The target is the bacterial large ribosomal subunit protein uL29.

Target sequence: MKASELRAKDVAALEQEVKDLLKAHFGLRMQKGTQQLGNTASLRLTRRDIARAKTILAEKKKGAAQ

Starting nanobody, numbered sequentially along the chain: QVQLVESGGGLVQPGGSLRLSCAASGSIDDIDIMGWYRQAPGEQRESVASMIEEDMTAYADSVKGRFTISRDNAKNTVALQMNSLKPEDTAVYYCHAFVFHHGEFDDYWGQGTQVTVSS

Predicted starting complex, target first:
């Protein structure tokens, strides 16, 4: 998901997006742990997506607190 | 710098119980996933149980119904209650955390605690 799409979400929607991404990442970790995951690139990509989303969420919360 | 410290391992008879505990300390914005992995001699490290906040848990098939993961977010601790232990559960158990700090995620691991199930 592009940063511009994440920035367009309100705080509540972005919080839900972070939770959904964490659940997806968690599912991939369980597949990796059972050796069912053949391509580990998705672990790295979802990790990056979560970090981006959390950074943008923190920015929105700082702006809202003004 | 995040540190994970495990405790509660030991020697127990088959059918017995142990409770593992792990505390996270250091510079932490969020710990998004906490869990336990294990590694028996000659085997790869495998996921045992993991927890996202209070909402979602997952267990390896071999431990379902016998192990229970719990988390205290206020203390950044995770525990693993292990009941009905079998010789096959013998392994070094590692605490794991997926931690967000300074805009990045990192994986952190404890040094491990030995669990031995033997007559």
């Amino acid at each position: 998901m592009k940063a511009s799409e994440l920035r367009a979400k309100d705080v509540a929607a972005l919080e839900q997006e972070v939770k959904d991404l964490l659940k997806a990442h968690f599912g991939l970790r369980m597949q990796k742990g059972t050796q069912q995951l053949g391509n580990t690139a998705s672990l790295r990509l979802t990790r990056r997506d979560i970090a981006r989303a959390k950074t943008i969420l923190a920015e929105k919360k700082k702006g809202a607190a003004q | 710098q995040v540190q994970l410290v495990e405790s509660g391992g030991g020697l127990v008879q088959p059918g017995g119980s142990l409770r593992l505990s792990c505390a996270a300390s250091g510079s932490i914005d969020d710990i998004d996933i906490m869990g336990w992995y294990r590694q028996a001699p000659g085997e790869q490290r495998e996921s045992v149980a993991s927890m996202i906040e209070e909402d979602m848990t997952a267990y390896a098939d071999s431990v379902k119904g016998r192990f229970t993961i719990s988390r205290d977010n206020a203390k950044n601790t995770v525990a693993l209650q292990m009941n009905s232990l079998k010789p096959e559960d013998t392994a070094v158990y590692y605490c794991h955390a997926f931690v967000f700090h300074h805009g990045e995620f990192d994986d952190y691991w404890g040094q491990g605690t030995q669990v031995t199930v033997s007559s």

All structures and binding outcomes here come from computer prediction, not from measurement.

## Position 107, glutamine

What does D107Q do in the nanobody's CDR3? Predicted affinity decreases. D107 forms salt bridges with the target's R29 and R47, whereas the variant cannot be placed reliably on the target. Glutamine can hydrogen-bond but is uncharged, which suggests that these arginines favor a negative partner. The starting nanobody remains the best design so far.

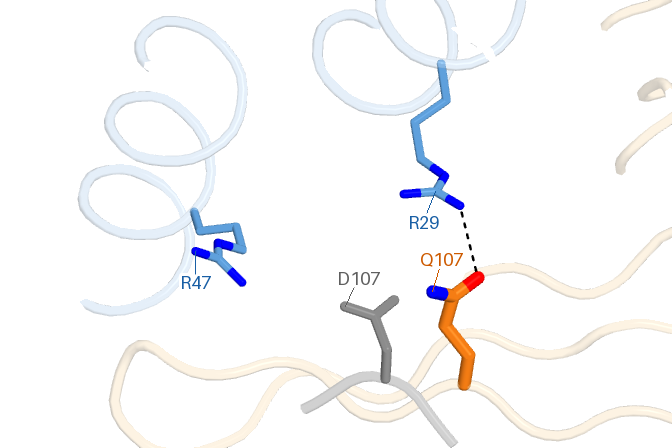
D107Q beside target R29 and R47, with the old side chain gray, the new one orange and target residues blue. In every panel, a dashed line is a polar contact in that particular model; the description keeps to bonds found in a majority of the models.

## Position 98, tyrosine

How does F98Y, which adds a hydroxyl in CDR3, fare? Predicted affinity is essentially unchanged. F98 lies against the target's H25, R29 and R47. Tyrosine keeps H25 and R29 and hydrogen-bonds to H25, but leaves R47. Elsewhere, binder S47 gains contact with target G33, while binder D30 loses its salt bridge to target K54. Gains and losses may cancel, and F98 stays.

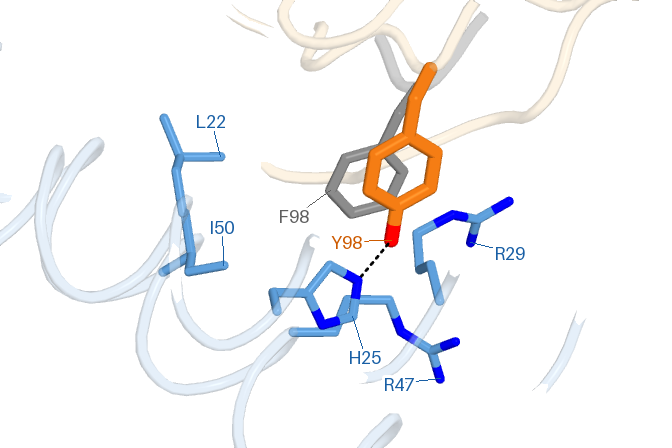
F98Y with target L22, H25, R29, R47 and I50.

## Position 107, proline

What about D107P? This edit is predicted to impair binding. No dependable pose emerges, and proline cannot replace aspartate's salt bridges to target R29 and R47. It also constrains the backbone, but the missing charge is what it shares with glutamine, making that the simpler explanation. D107 is retained.

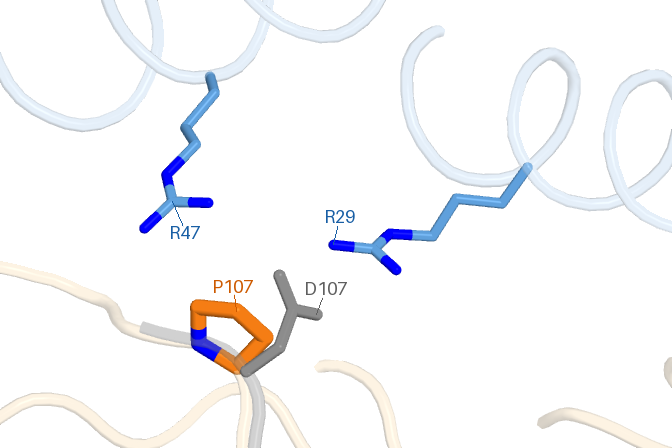
D107P, laid onto the earlier design's pose, with target R29 and R47.

## Position 30, glutamate

Does D30E in CDR1 make a difference? Predicted affinity holds steady. Both acids form a salt bridge with the target's K54, whose flexible side chain can presumably accommodate either length. The edit is not carried forward.

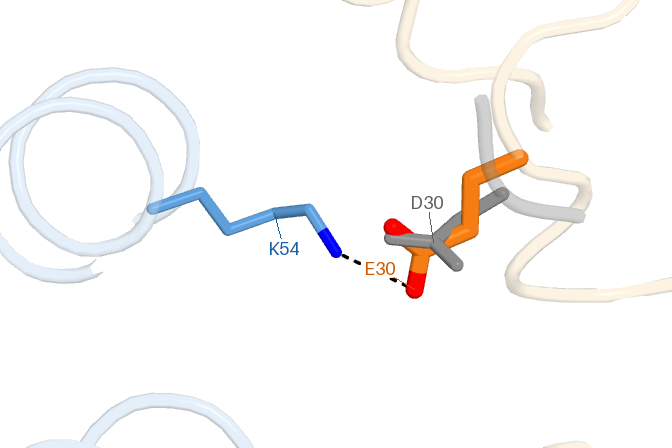
D30E beside target K54.

## Position 105, tryptophan

What happens when F105W enlarges a CDR3 ring? Predicted affinity decreases. F105 nestles among the target's R47, I50, A51 and K54, and its backbone hydrogen-bonds to R47. With tryptophan, the binder's placement becomes uncertain. The double ring may be too bulky for this helical surface, and the edit is dropped.

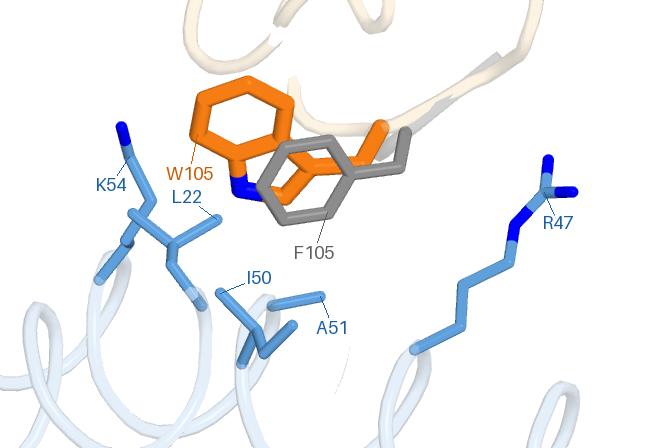
F105W, laid onto the earlier design's pose, with target L22, R47, I50, A51 and K54.

## Positions 59 and 105

How does Y59N + F105Y compare with the starting nanobody? The pair is predicted to improve binding. In CDR2, Y59 only grazes target M30, and N59 has no consistent contact. Y105 keeps phenylalanine's packing against target R47, I50, A51 and K54, and shows a hydrogen bond to K54 in place of the backbone bond to R47. That new bond could help, but neither edit is tested alone, so the credit cannot be assigned. Both enter the best design so far.

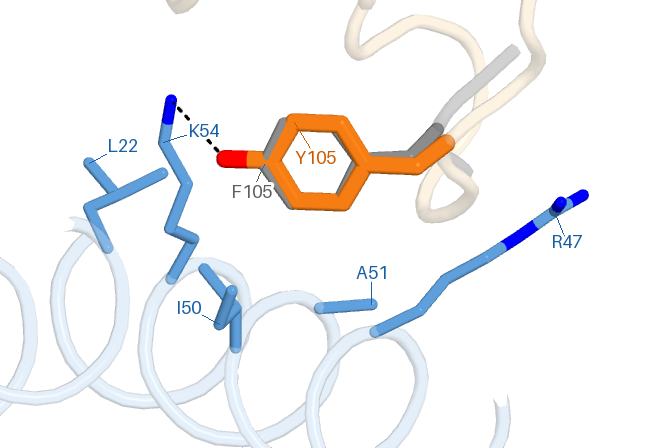
F105Y with target L22, R47, I50, A51 and K54.

## Position 105, aspartate

With the target's R47 and K54 nearby, what does Y105D do? Predicted affinity decreases sharply. Y105 covers I50 and A51 as well as those basic residues, while the aspartate variant finds no reliable binding position. A short, charged side chain probably cannot replace that nonpolar contact, even with opposite charges close by. Y105 stays.

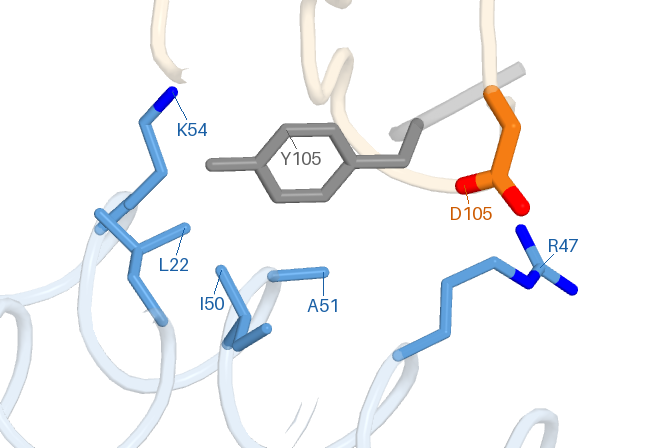
Y105D with target L22, R47, I50, A51 and K54.

## Position 58, tyrosine

What follows from A58Y in CDR2? Predicted affinity increases. Alanine already touches the target's F26 and M30, and tyrosine meets the same residues with a much broader surface, plausibly burying them better. Other contacts change too: binder D55 gains a salt bridge to target K19, and binder E53 and F98 reach target L22, although F98 loses R29 and binder M56 loses F26. The benefit may partly reflect this rearrangement. Y58 joins the best design so far.

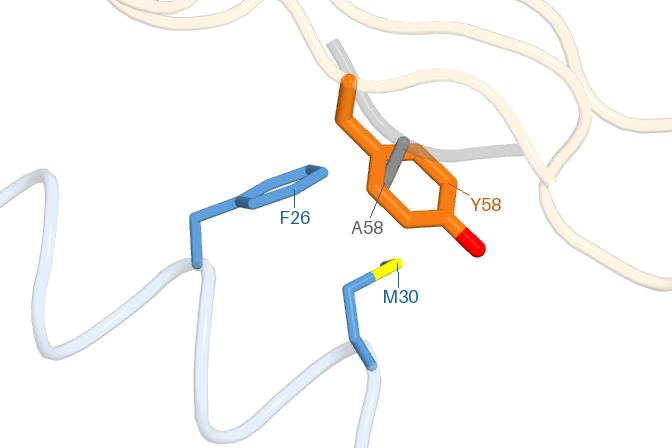
A58Y beside target F26 and M30.

## Position 103, arginine

And G103R, in CDR3? It is predicted to improve binding. Glycine scarcely reaches the target's A51 and T55, whereas arginine rests against T55. Target E59 is nearby, but no salt bridge to it appears, so added packing is the better-supported explanation. R103 is carried forward with N59, Y105 and Y58.

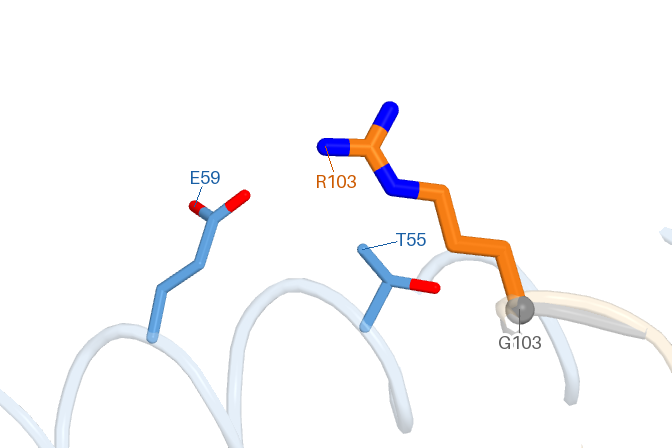
G103R with target T55 and E59.

## Positions 30 and 105

Where does D30Q + Y105D leave the design? Predicted affinity decreases steeply, and the modelled arrangement becomes unreliable. The edits remove the acid paired with target K54 and the ring lying against I50, A51 and K54. Since Y105D alone was already very damaging in the predictions, it could explain the result, and we learn little about D30Q. Neither is kept.

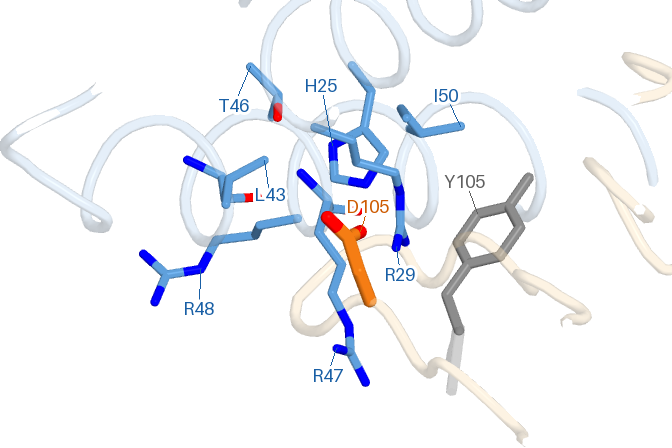
Y105D, laid onto the earlier design's pose, with target H25, R29, L43, T46, R47, R48 and I50.

## Positions 53 and 105

What is the effect of E53L + Y105M? Predicted affinity stays about level. In CDR2, E53 touches target L22, and leucine reaches both L22 and K19. In the best design so far, Y105 shows a backbone bond to target R47 rather than the earlier bond to K54. Methionine lacks that bond but lies against R47, I50, A51 and K54, suggesting that a flexible nonpolar chain can stand in for the ring. Binder D55 also loses its salt bridge to target K19. The edits could offset each other, and neither is adopted.

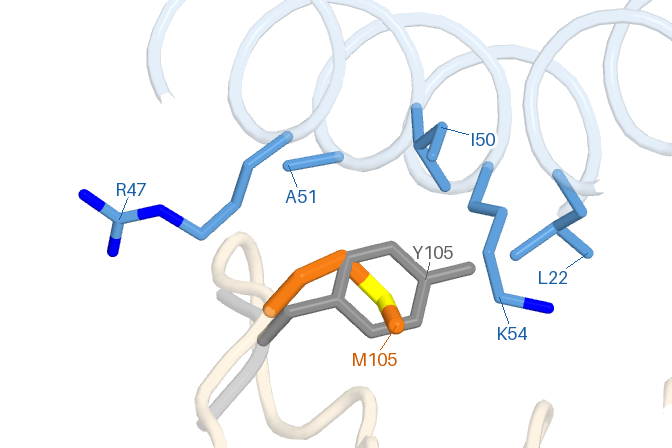
Y105M with target L22, R47, I50, A51 and K54.

## Position 50, threonine

Does the extra methyl group of S50T matter? Predicted binding hardly changes. Serine and threonine both touch the target's F26 from CDR2, while binder I33 trades contact with F26 for target L22. Either small side chain seems to fit, and S50 remains.

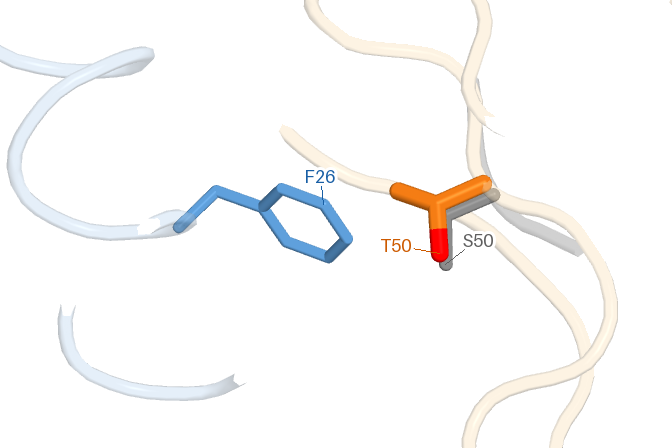
S50T beside target F26.

## Position 52, tyrosine

What does a ring bring to CDR2 in I52Y? The edit is predicted to impair binding. I52 sits against the target's L22 and F26, and tyrosine keeps both while adding K23. However, binder E53 and F98 lose L22, and binder S47 loses target M30, even as S50 gains it. The ring may disturb its neighbors' fit, so reaching more residues need not help. I52 is retained.

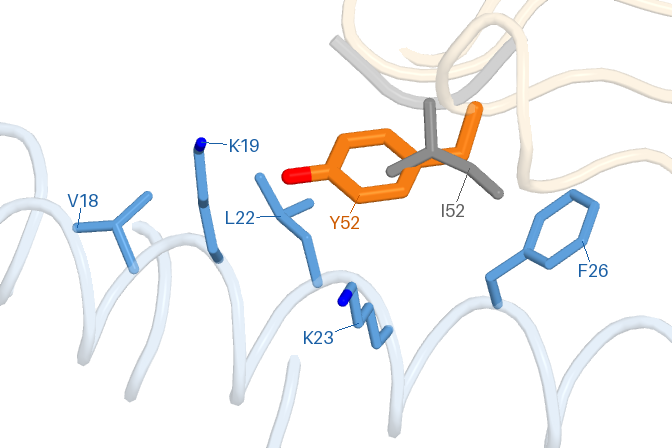
I52Y with target V18, K19, L22, K23 and F26.

## Positions 50 and 105

How do S50T + Y105M behave together? Predicted affinity is much the same. T50 keeps serine's contact with target F26, and M105 again covers target R47, I50, A51 and K54 without tyrosine's backbone bond. Because S50T alone made little difference, this strengthens the inference that position 105 tolerates methionine. The best design so far stands.

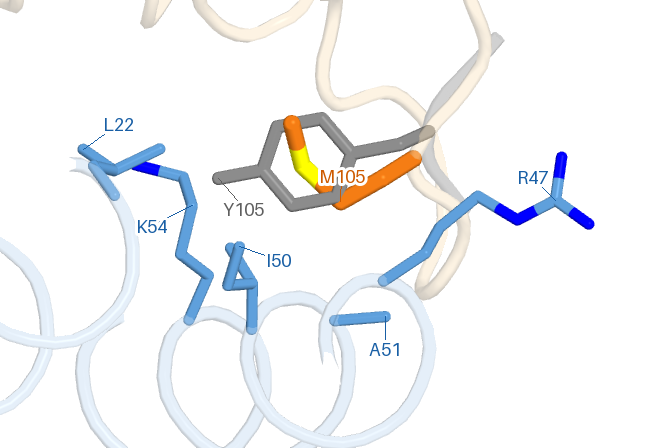
Y105M among target L22, R47, I50, A51 and K54.

## Position 58, glutamine

What comes of Y58Q? Predicted affinity decreases. Tyrosine spans the target's F26 and M30, while glutamine retains only M30. A new salt bridge between binder E46 and target K32 does not make up the difference. With both alanine and glutamine behind tyrosine, a broad ring against F26 looks valuable here, and Y58 stays.

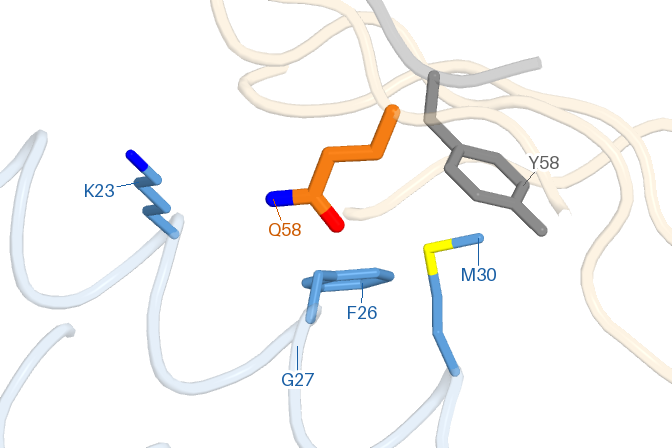
Y58Q with target K23, F26, G27 and M30.

## Position 98, tryptophan

How does the interface respond to F98W? The edit is predicted to impair binding severely. F98 now touches the target's L22, H25 and R47, but tryptophan loses L22 and the binder shifts. Binder D107 loses its salt bridge to R47, Y105 loses target K54, and M56 loses target K23. Since tyrosine was tolerated earlier, this site probably has room for a single ring but not a fused pair. F98 is kept.

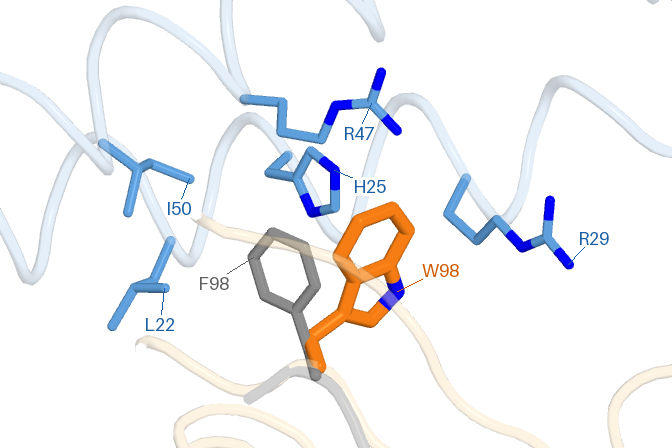
F98W with target L22, H25, R29, R47 and I50.

## What the target favors

The best design overall carries A58Y + Y59N + G103R + F105Y. Its predicted binding is far better than the starting nanobody's, though confidence in the modelled interface is only moderate.

Final sequence: QVQLVESGGGLVQPGGSLRLSCAASGSIDDIDIMGWYRQAPGEQRESVASMIEEDMTYNADSVKGRFTISRDNAKNTVALQMNSLKPEDTAVYYCHAFVFHHREYDDYWGQGTQVTVSS

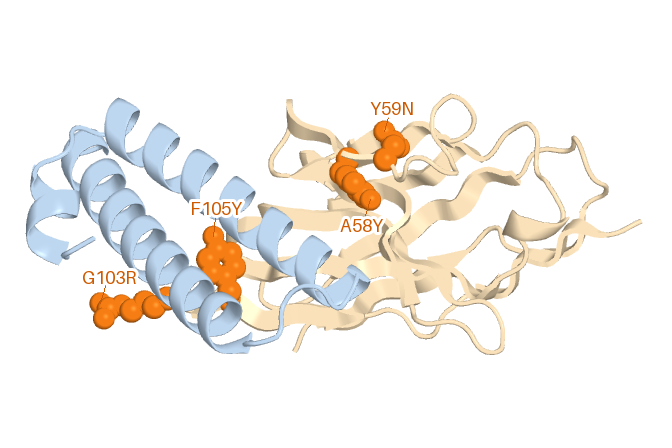
The final complex, with the target pale blue, the binder pale orange and side chains that differ from the start as orange spheres.

The predictions favor well-fitted nonpolar contacts along the target's helices. Around target L22, F26 and M30, that means tyrosine at binder position 58, a compact isoleucine at 52 and a small residue at 50. Binder position 98 suits phenylalanine or tyrosine against target H25. Position 105 accepts tyrosine, phenylalanine or methionine over target I50, A51 and K54, and arginine at 103 extends the contact to target T55.

They also favor acids facing the target's basic residues, most clearly binder D107 against R29 and R47. Either acid serves at binder position 30 opposite K54. Binder D32, D55 and D106 pair with target K54, K19 and R47 respectively, although their importance is untested.

The changes to avoid, according to these predictions, are removing the charge at binder position 107, putting aspartate at 105, replacing the ring at 58 with glutamine, and adding bulk through tyrosine at 52 or tryptophan at 98 or 105.